Biochemist: How does a small helical protein grip a surface where greasy side chains lie among exposed backbone groups and charged residues? That is the problem at this site on a glutathione S-transferase from Gammaproteobacteria, and our candidate is a 94-residue minibinder.

Target: MFKLYGFPVSNYYNMVKLTLLEKGFDFEEVITRPSQEEDFLNISPMGKIPCLEVKEGAISETNVIFDFLEELSSDFPLYPLDPFERAKVRELSKSIELYLELVVRQLYGVALFGAPADEALNAKVNEQLDKGVASLNRILIFSPFAAGEVMTYADFMLYYTVTLGNMATQKALGRDLCDDLPGLKAWLGVMDSNPLVQKVNAERDEALKEMMAK

Starting binder: MSKEEREYEEFLKELRHNKGPAKNQIRYLPIIKALVKENGGDPEYKRLFEIAAKNLLKRVEKVKEKFGGKFGGNPELKKFLKENMEKLEKVKSS

In silico complex, binder last:
């Protein structure tokens, strides 16, 4: 029995949760917040979530967990088998993380958590986003999935990046990522219609509702 | 491990892998078709459905071409080809 450490509101947690569900792994969700306490650092060296515990021990870092789960099971593959095609999926997933997710998350304080407006930050993020969007438009396929004809880990990375990130860019910058990335809007419709995505999102929304009722 | 054992192992690994991607495509093909209807025949969803259906057909034909000669008698291969072509036809006609 796998143990997934984290909480349902976290985007990176939900990328791994969706992977476990799609591949049919049995797992327990262990509600855990990021922490610098020694007991947690022993299983997650940066104190971050998600963290996946298996019989052999614990693994942190979402992309590392993806690779591990793919090596454990060829059932419902989320990477192509060919080494070059696999590398292209990894390139896309990493590009989404570095050049979209890490860029748009800079807006979460202003857009989502009540930080004061920050015009210098917004200008910086707009510039970084221009470059990131241009780069991703060279790589994204949307036929019908991010990397091509089948759903991969790049779709999981993109989906949970943009569903929160587009909300932040719209609020802070007046910028709609669906305009920036041709094909994104229809692709969101496809991903939103996945029953397992719907399950993950329903549990996320319930957890968010409980958190906000405090 | 003999050369023949490695080749057979590689065949089974590739076949099981190719079953996985086709299973993915079969899951989402009716979903995309439903999106066409739910969005009033939106041209973008129509385009995605046509692409997705073509992609599944290509994958099934590629598996048949790659493995159908030498391994054509394999029950797992026969089942794969039959089930996926039947499912593709059903979704196209529904």
């Amino acid at each position: 029995m796998f143990k997934l450490y984290g909480f349902p509101v976290s985007n990176y947690y939900n990328m791994v949760k969706l992977t476990l569900l799609e591949k049919g792994f049995d797992f327990e969700e262990v509600i855990t917040r990021p922490s610098q306490e020694e007991d947690f650092l022993n299983i997650s060296p940066m104190g971050k979530i998600p963290c996946l515990e298996v019989k052999e021990g614990a693994i942190s870092e979402t992309n590392v967990i993806f690779d591990f789960l793919e090596e454990l099971s060829s059932d419902f593959p989320l990477y192509p088998l060919d080494p070059f095609e696999r590398a292209k999926v990894r390139e896309l997933s990493k590009s989404i993380e570095l050049y979209l997710e890490l860029v748009v998350r800079q807006l979460y304080g202003v857009a989502l958590f009540g930080a004061p407006a920050d015009e210098a930050l917004n200008a910086k993020v707009n510039e970084q986003l221009d470059k990131g969007v241009a780069s991703l438009n060279r790589i994204l396929i949307f036929s019908p999935f991010a990397a091509g004809e089948v759903m991969t880990y790049a779709d999981f990375m993109l989906y949970y990046t943009v569903t929160l990130g587009n909300m932040a860019t719209q609020k802070a910058l007046g910028r709609d990522l669906c305009d920036d990335l041709p094909g994104l809007k229809a692709w969101l419709g496809v991903m939103d219609s996945n029953p397992l995505v719907q399950k993950v999102n329903a549990e996320r929304d319930e957890a968010l509702k409980e958190m906000m009722a405090k | 491990m003999s050369k023949e054992e490695r080749e057979y192992e590689e065949f089974l690994k590739e076949l099981r892998h190719n079953k996985g991607p086709a299973k993915n495509q079969i899951r989402y093909l009716p979903i995309i078709k439903a999106l066409v209807k739910e969005n009033g025949g939106d041209p973008e969803y129509k385009r995605l459905f046509e692409i997705a259906a073509k992609n599944l057909l290509k994958r099934v034909e590629k598996v048949k071409e790659k493995f159908g000669g030498k391994f054509g008698g394999n029950p797992e291969l026969k089942k794969f080809l039959k089930e996926n072509m039947e499912k593709l036809e059903k979704v196209k006609s529904s």

Structural biologist: It has to cover the nonpolar patches while giving polar groups partners to replace water. The binder's first helix lies across the target's F76, F145, V150, M151 and V190, and its second runs past the target's S143, P144, E149 and A186. Every structure and outcome here is a computer prediction, with nothing measured. Each mutant alters the binder and is compared with the current lead, initially the starting design.

Biochemist: What happens with N24L and I31M together?

Structural biologist: That mutant ranks far worse. In the lead, N24 sits against the target's F76, V150 and M151 and hydrogen-bonds to the M151 backbone, while I31 rests on the target's S193. Leucine cannot make that bond, which may matter, but the model finds no reliable arrangement and the two changes cannot be separated.

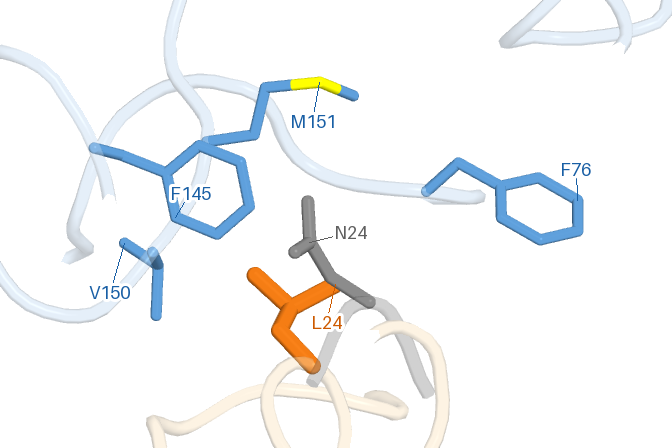
N24L beside the target's F76, F145, V150 and M151, with the old side chain gray, the new one orange and target residues blue. Only one of the repeated predictions is pictured each time, with dashes for its possible hydrogen bonds; the text counts only contacts that most of the models share.

Biochemist: And V36I?

Structural biologist: It is less likely to bind, by the model. Neither valine nor isoleucine at this first-helix position keeps contact with the target, so the contacts leave the result unexplained.

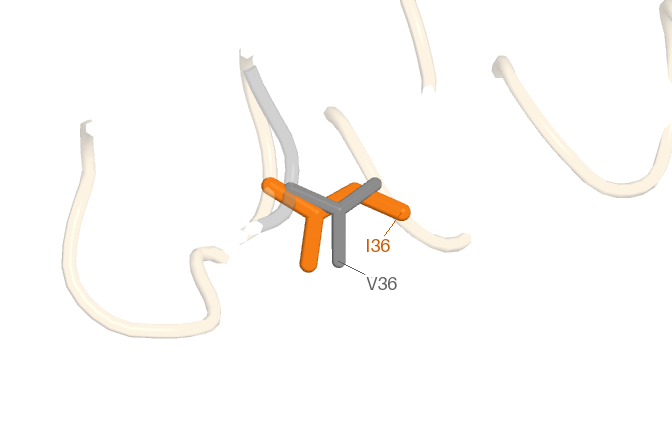
V36I, with no target residue near enough to draw.

Biochemist: What about N24V alone?

Structural biologist: It ranks worse. Valine touches the target's F145 and V150 but gives up F76, M151 and the backbone hydrogen bond. I infer that this spot suits an amide that can both pack and pair with backbone, which would also fit the leucine result.

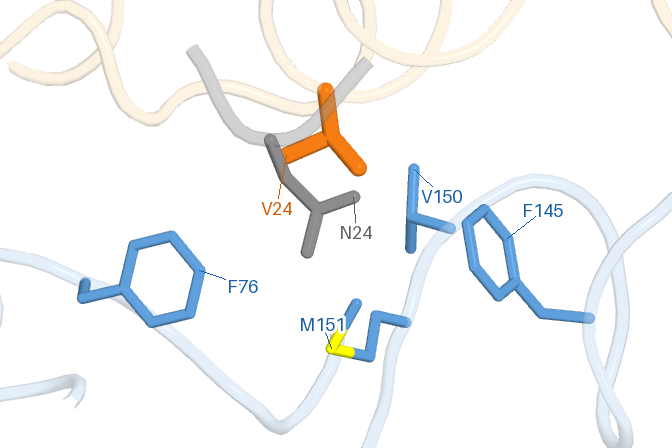
N24V with the target's F76, F145, V150 and M151.

Biochemist: How does K13D with I31V fare?

Structural biologist: By the model, it is much less likely to bind. Position 13 has no lasting target contact either way, and the shorter V31 only grazes the target's S193. The binder's H17 also lets go of the target's P77 and L81. Lost reach at 31 could contribute, as could the charge reversal at 13.

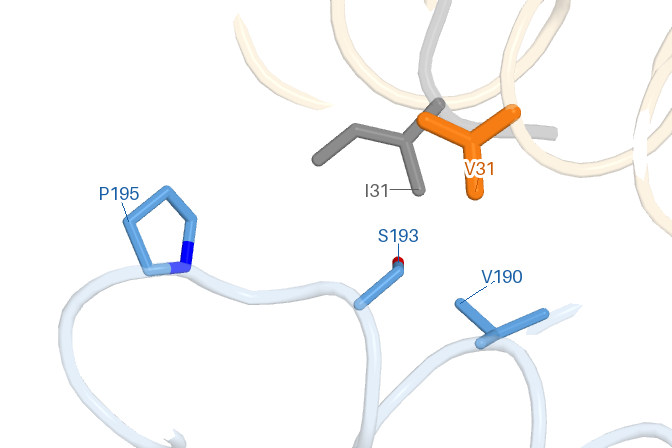
I31V near the target's V190, S193 and P195.

Biochemist: Suppose we combine G20D and R27N.

Structural biologist: The ranking is about the same, and the lead stays. R27 forms a salt bridge with the target's E22 and leans on its F76, and asparagine does neither. However, where G20 only brushed the target's P77, D20 packs against F76 and hydrogen-bonds to its backbone. The binder shifts, and the gains may offset the losses, which include N24's backbone bond.

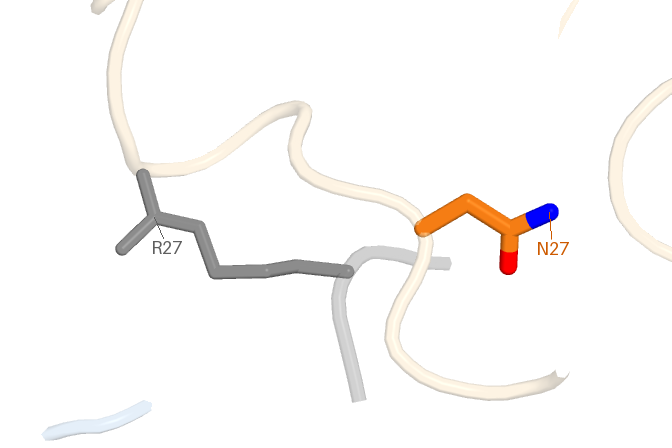
R27N with the old binder overlaid on the new pose, and no target residue close enough to show.

Biochemist: What do L48F and N55D do?

Structural biologist: They rank far worse, with no dependable pose. On the second helix, L48 lies against the target's P144, while N55 hydrogen-bonds to the target's S143 backbone and touches its E149. Aspartate would put a negative charge beside that glutamate, and phenylalanine adds bulk. Either could be responsible.

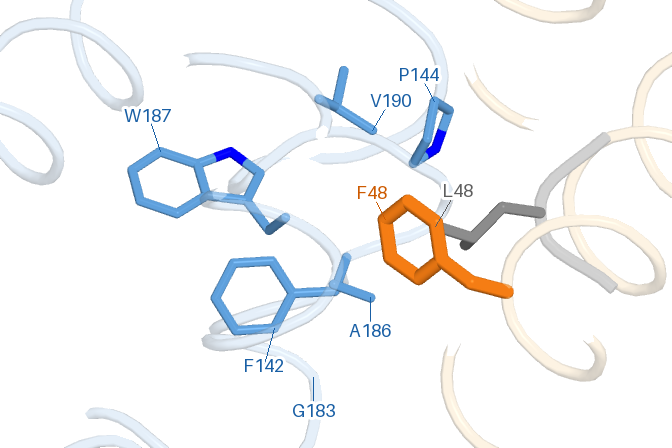
L48F among the target's F142, P144, G183, A186, W187 and V190.

Biochemist: And Q25V by itself?

Structural biologist: Binding becomes much less likely, by the model. Q25 hydrogen-bonds to the target's E149 and packs against its V150. Valine touches the target's P144 and E149 but offers the carboxylate no donor. The binder moves and N24 loses its backbone bond, suggesting that glutamine helps hold this helix in position.

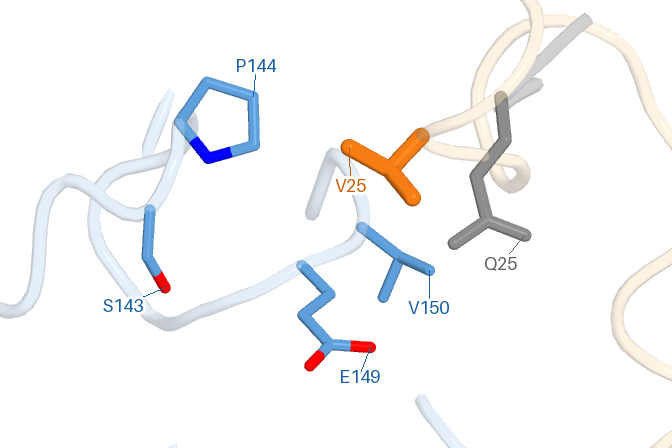
Q25V with the target's S143, P144, E149 and V150.

Biochemist: What comes of I32R?

Structural biologist: It ranks far worse. I32 nestles against the target's P144 and V190, both nonpolar, and with arginine the model cannot settle on a complex. A long, charged side chain is probably costly to bury there.

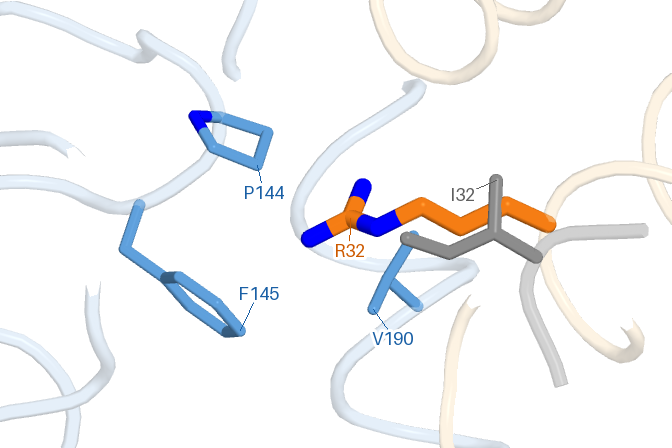
I32R by the target's P144, F145 and V190.

Biochemist: How about E44H?

Structural biologist: This mutant is far less likely to bind, by the model, and has no trustworthy pose. E44, on the second helix, simply rests against the target's A186, which hardly explains so large an effect. Its charge or flexibility may matter in ways the contacts do not reveal.

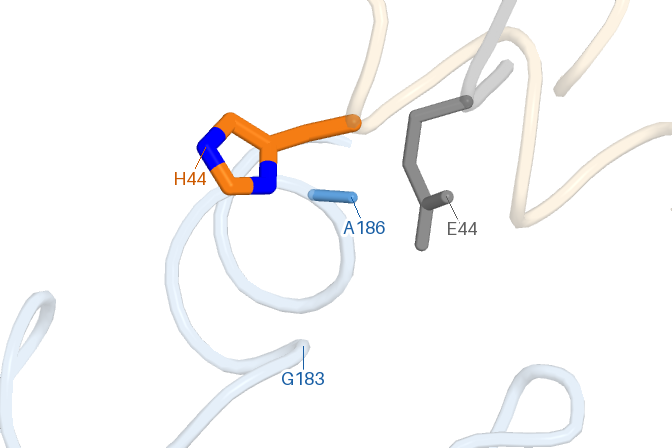
E44H next to the target's G183 and A186.

Biochemist: What if L48F is paired with E14N?

Structural biologist: The pair ranks far worse. F48 keeps leucine's contact with the target's P144 and also reaches its F142, A186, W187 and V190. Meanwhile, N14 loses glutamate's faint touch on the target's L81, and the binder's H17 detaches from the target's P77 and L81. A wider local footprint does not guarantee a better design, though phenylalanine is not isolated as the cause.

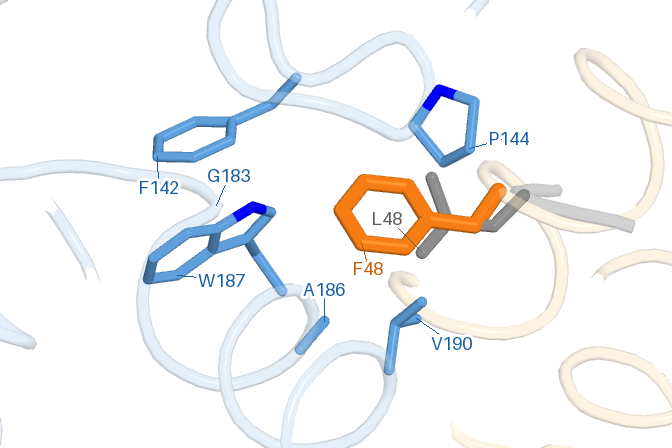
L48F with the target's F142, P144, G183, A186, W187 and V190.

Biochemist: Take K13Y with Q25E.

Structural biologist: The model makes that much less likely to bind and gives no convincing arrangement. K13 has no regular target contact, whereas Q25E replaces a hydrogen-bond donor to the target's E149 with a like charge. Repulsion is plausible, and both valine and glutamate lack the donor, but K13Y may contribute.

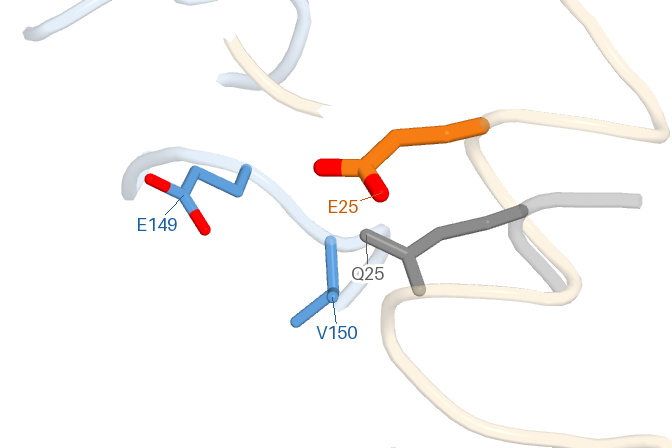
Q25E beside the target's E149 and V150.

Biochemist: Where does L35Q land?

Structural biologist: It ranks worse. Leucine covers the target's V190, while glutamine moves to its G189 and S193, hydrogen-bonding to the serine. Contacts around the binder's H17 rearrange too. The new polar bond apparently does not repay the lost hydrophobic packing.

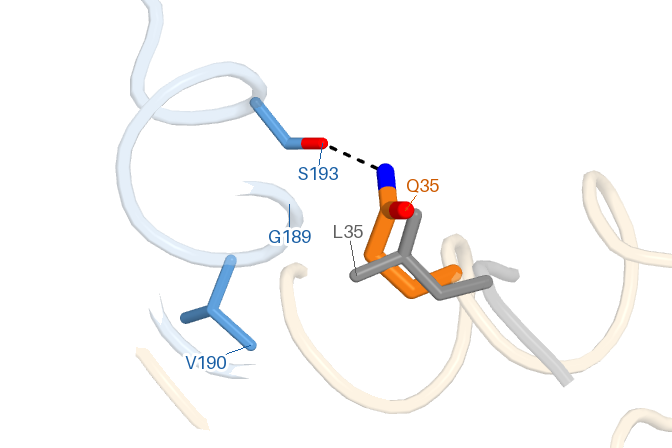
L35Q near the target's G189, V190 and S193.

Biochemist: And N24P together with E44Q?

Structural biologist: They rank far worse, and no pose is reliable. Proline removes the amide that bonds to the target's M151 backbone and tends to disrupt a helix. Glutamine removes the charge from the residue lying on the target's A186. Both positions have already fared badly when changed alone, so neither change takes sole blame.

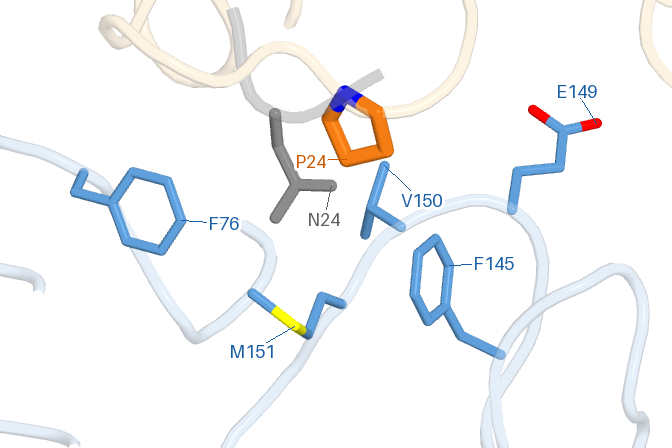
N24P with the target's F76, F145, E149, V150 and M151.

Biochemist: What is the result for E14D with R27E?

Structural biologist: It is much less likely to bind, by the model. Position 14 still only skims the target's L81. E27 loses arginine's contacts with the target's E22 and F76, the binder shifts, and N24's backbone bond goes. The earlier R27N mutant also lost the salt bridge and held level, so the difference may be repulsion from the target's E22, the absence of G20D, or E14D itself.

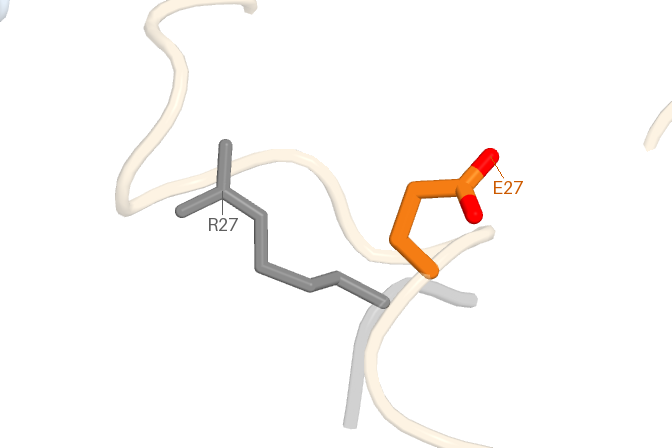
R27E with the old binder superimposed on the new pose, and no target residue within drawing range.

Biochemist: How does K23Y do?

Structural biologist: It ranks worse. Like lysine, tyrosine only brushes the target's F76, so the ring gains no real aromatic packing. The binder's H17 loses the target's P77 and L81, but the local contacts offer no clear cause.

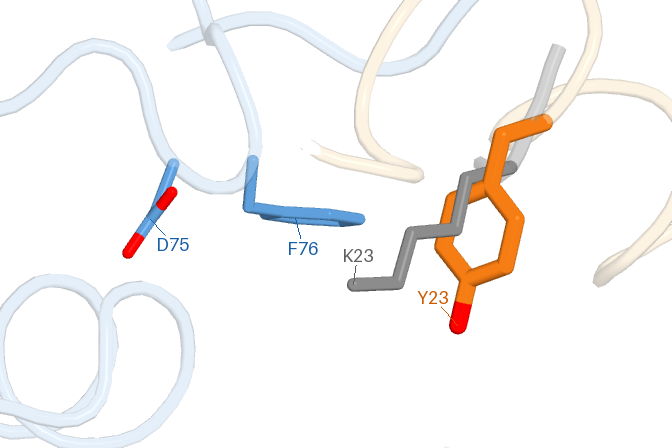
K23Y near the target's D75 and F76.

Biochemist: What about Y28F with I51V?

Structural biologist: That mutant ranks better and becomes the current lead. F28 keeps tyrosine's packing against the target's F145, M151 and N194, but loses V190 and the hydrogen bond to N194. V51 touches the target's S143 as isoleucine did, and the binder's L35 adds the target's G189 and S193. Perhaps the hydroxyl was not repaying the cost of its burial, though either change could deserve the credit. H17 loses its backbone bond to the target's L81 here too, so that loss alone cannot account for the earlier setbacks.

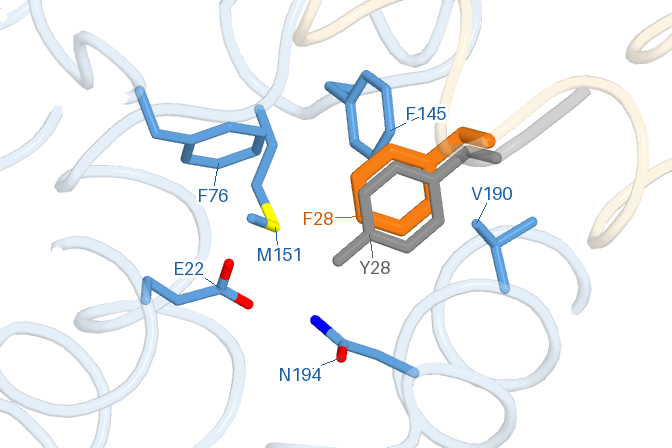
Y28F among the target's E22, F76, F145, M151, V190 and N194.

Biochemist: On that lead, what do L35M and A52G do?

Structural biologist: They make binding far less likely, by the model. L35 spans the target's G189, V190 and S193, and methionine keeps only G189. Glycine loses alanine's light touch on the target's P144 and may loosen the second helix. As with L35Q, the target's V190 loses a partner, but A52G could matter as much.

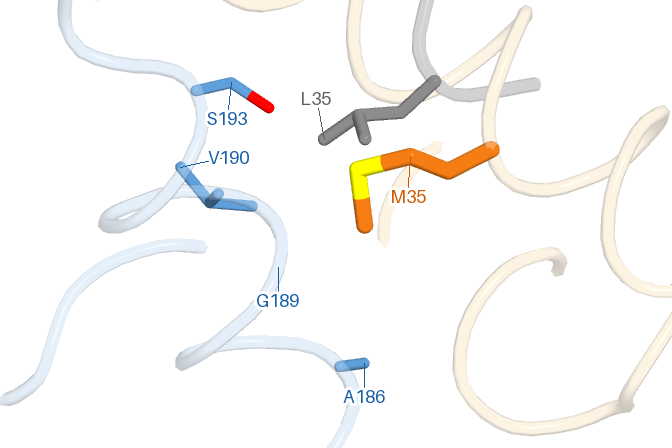
L35M with the target's A186, G189, V190 and S193.

Biochemist: And P21A on the same lead?

Structural biologist: It ranks better and takes over as the current lead. Proline grazes the target's P77 and V150, and alanine only P77, so direct contact explains little. Nearby, the binder's R16 gains a hydrogen bond to the target's S74, and H17 packs against the target's P77 and P80, although L35 gives up the target's G189 and S193. Alanine restores a backbone NH and may let the first helix seat more comfortably.

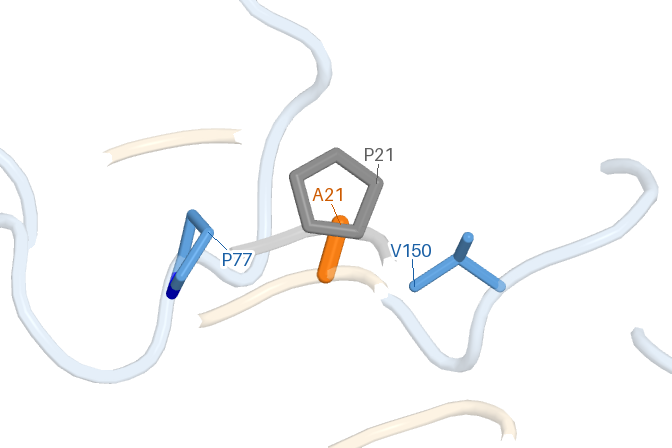
P21A beside the target's P77 and V150.

Biochemist: Which design comes out best overall?

Structural biologist: The one carrying P21A, Y28F and I51V. It ranks far better than the start, and the model is confident of its interface.

Final binder: MSKEEREYEEFLKELRHNKGAAKNQIRFLPIIKALVKENGGDPEYKRLFEVAAKNLLKRVEKVKEKFGGKFGGNPELKKFLKENMEKLEKVKSS

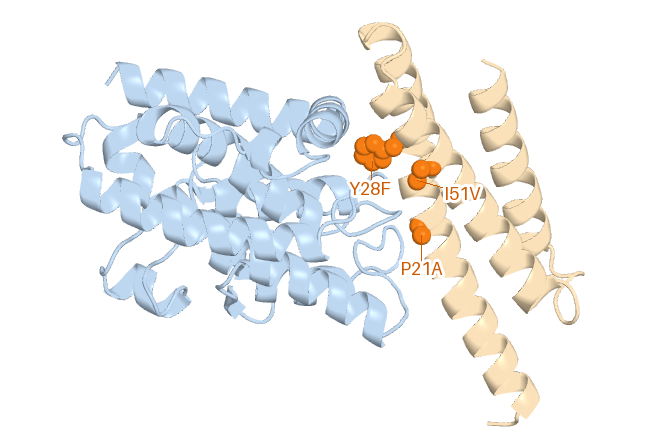
The whole final complex, with the target pale blue, the binder pale orange and the side chains that differ from the start as orange spheres.

Biochemist: So what does this target want from a binder?

Structural biologist: The predictions favor a nonpolar center, with the binder's F28 on the target's F145, M151, V190 and N194, I32 on its P144 and V190, and L35 on its V190. Alongside, the binder's I31, L48 and V51 meet the target's S193, P144 and S143 respectively.

Around that center, they favor well-placed amides: the binder's N24 to the target's M151 backbone, Q25 to its E149, and N55 to its S143 backbone. The binder's R27 and R59 pair with the target's E22 and E149, though the R27 bridge seems dispensable alongside G20D, and R59 is untested. Alanine is preferred to proline at binder position 21, with H17 lying along the target's P77, P80 and L81, and E44 is worth keeping for reasons that remain unclear.

They disfavor charge at binder position 32, glutamine at 35, and loss of the amide at 24 or 25. On the weaker evidence of paired changes, they also argue against extra bulk at 48 and acidic side chains facing the target's E22 or E149.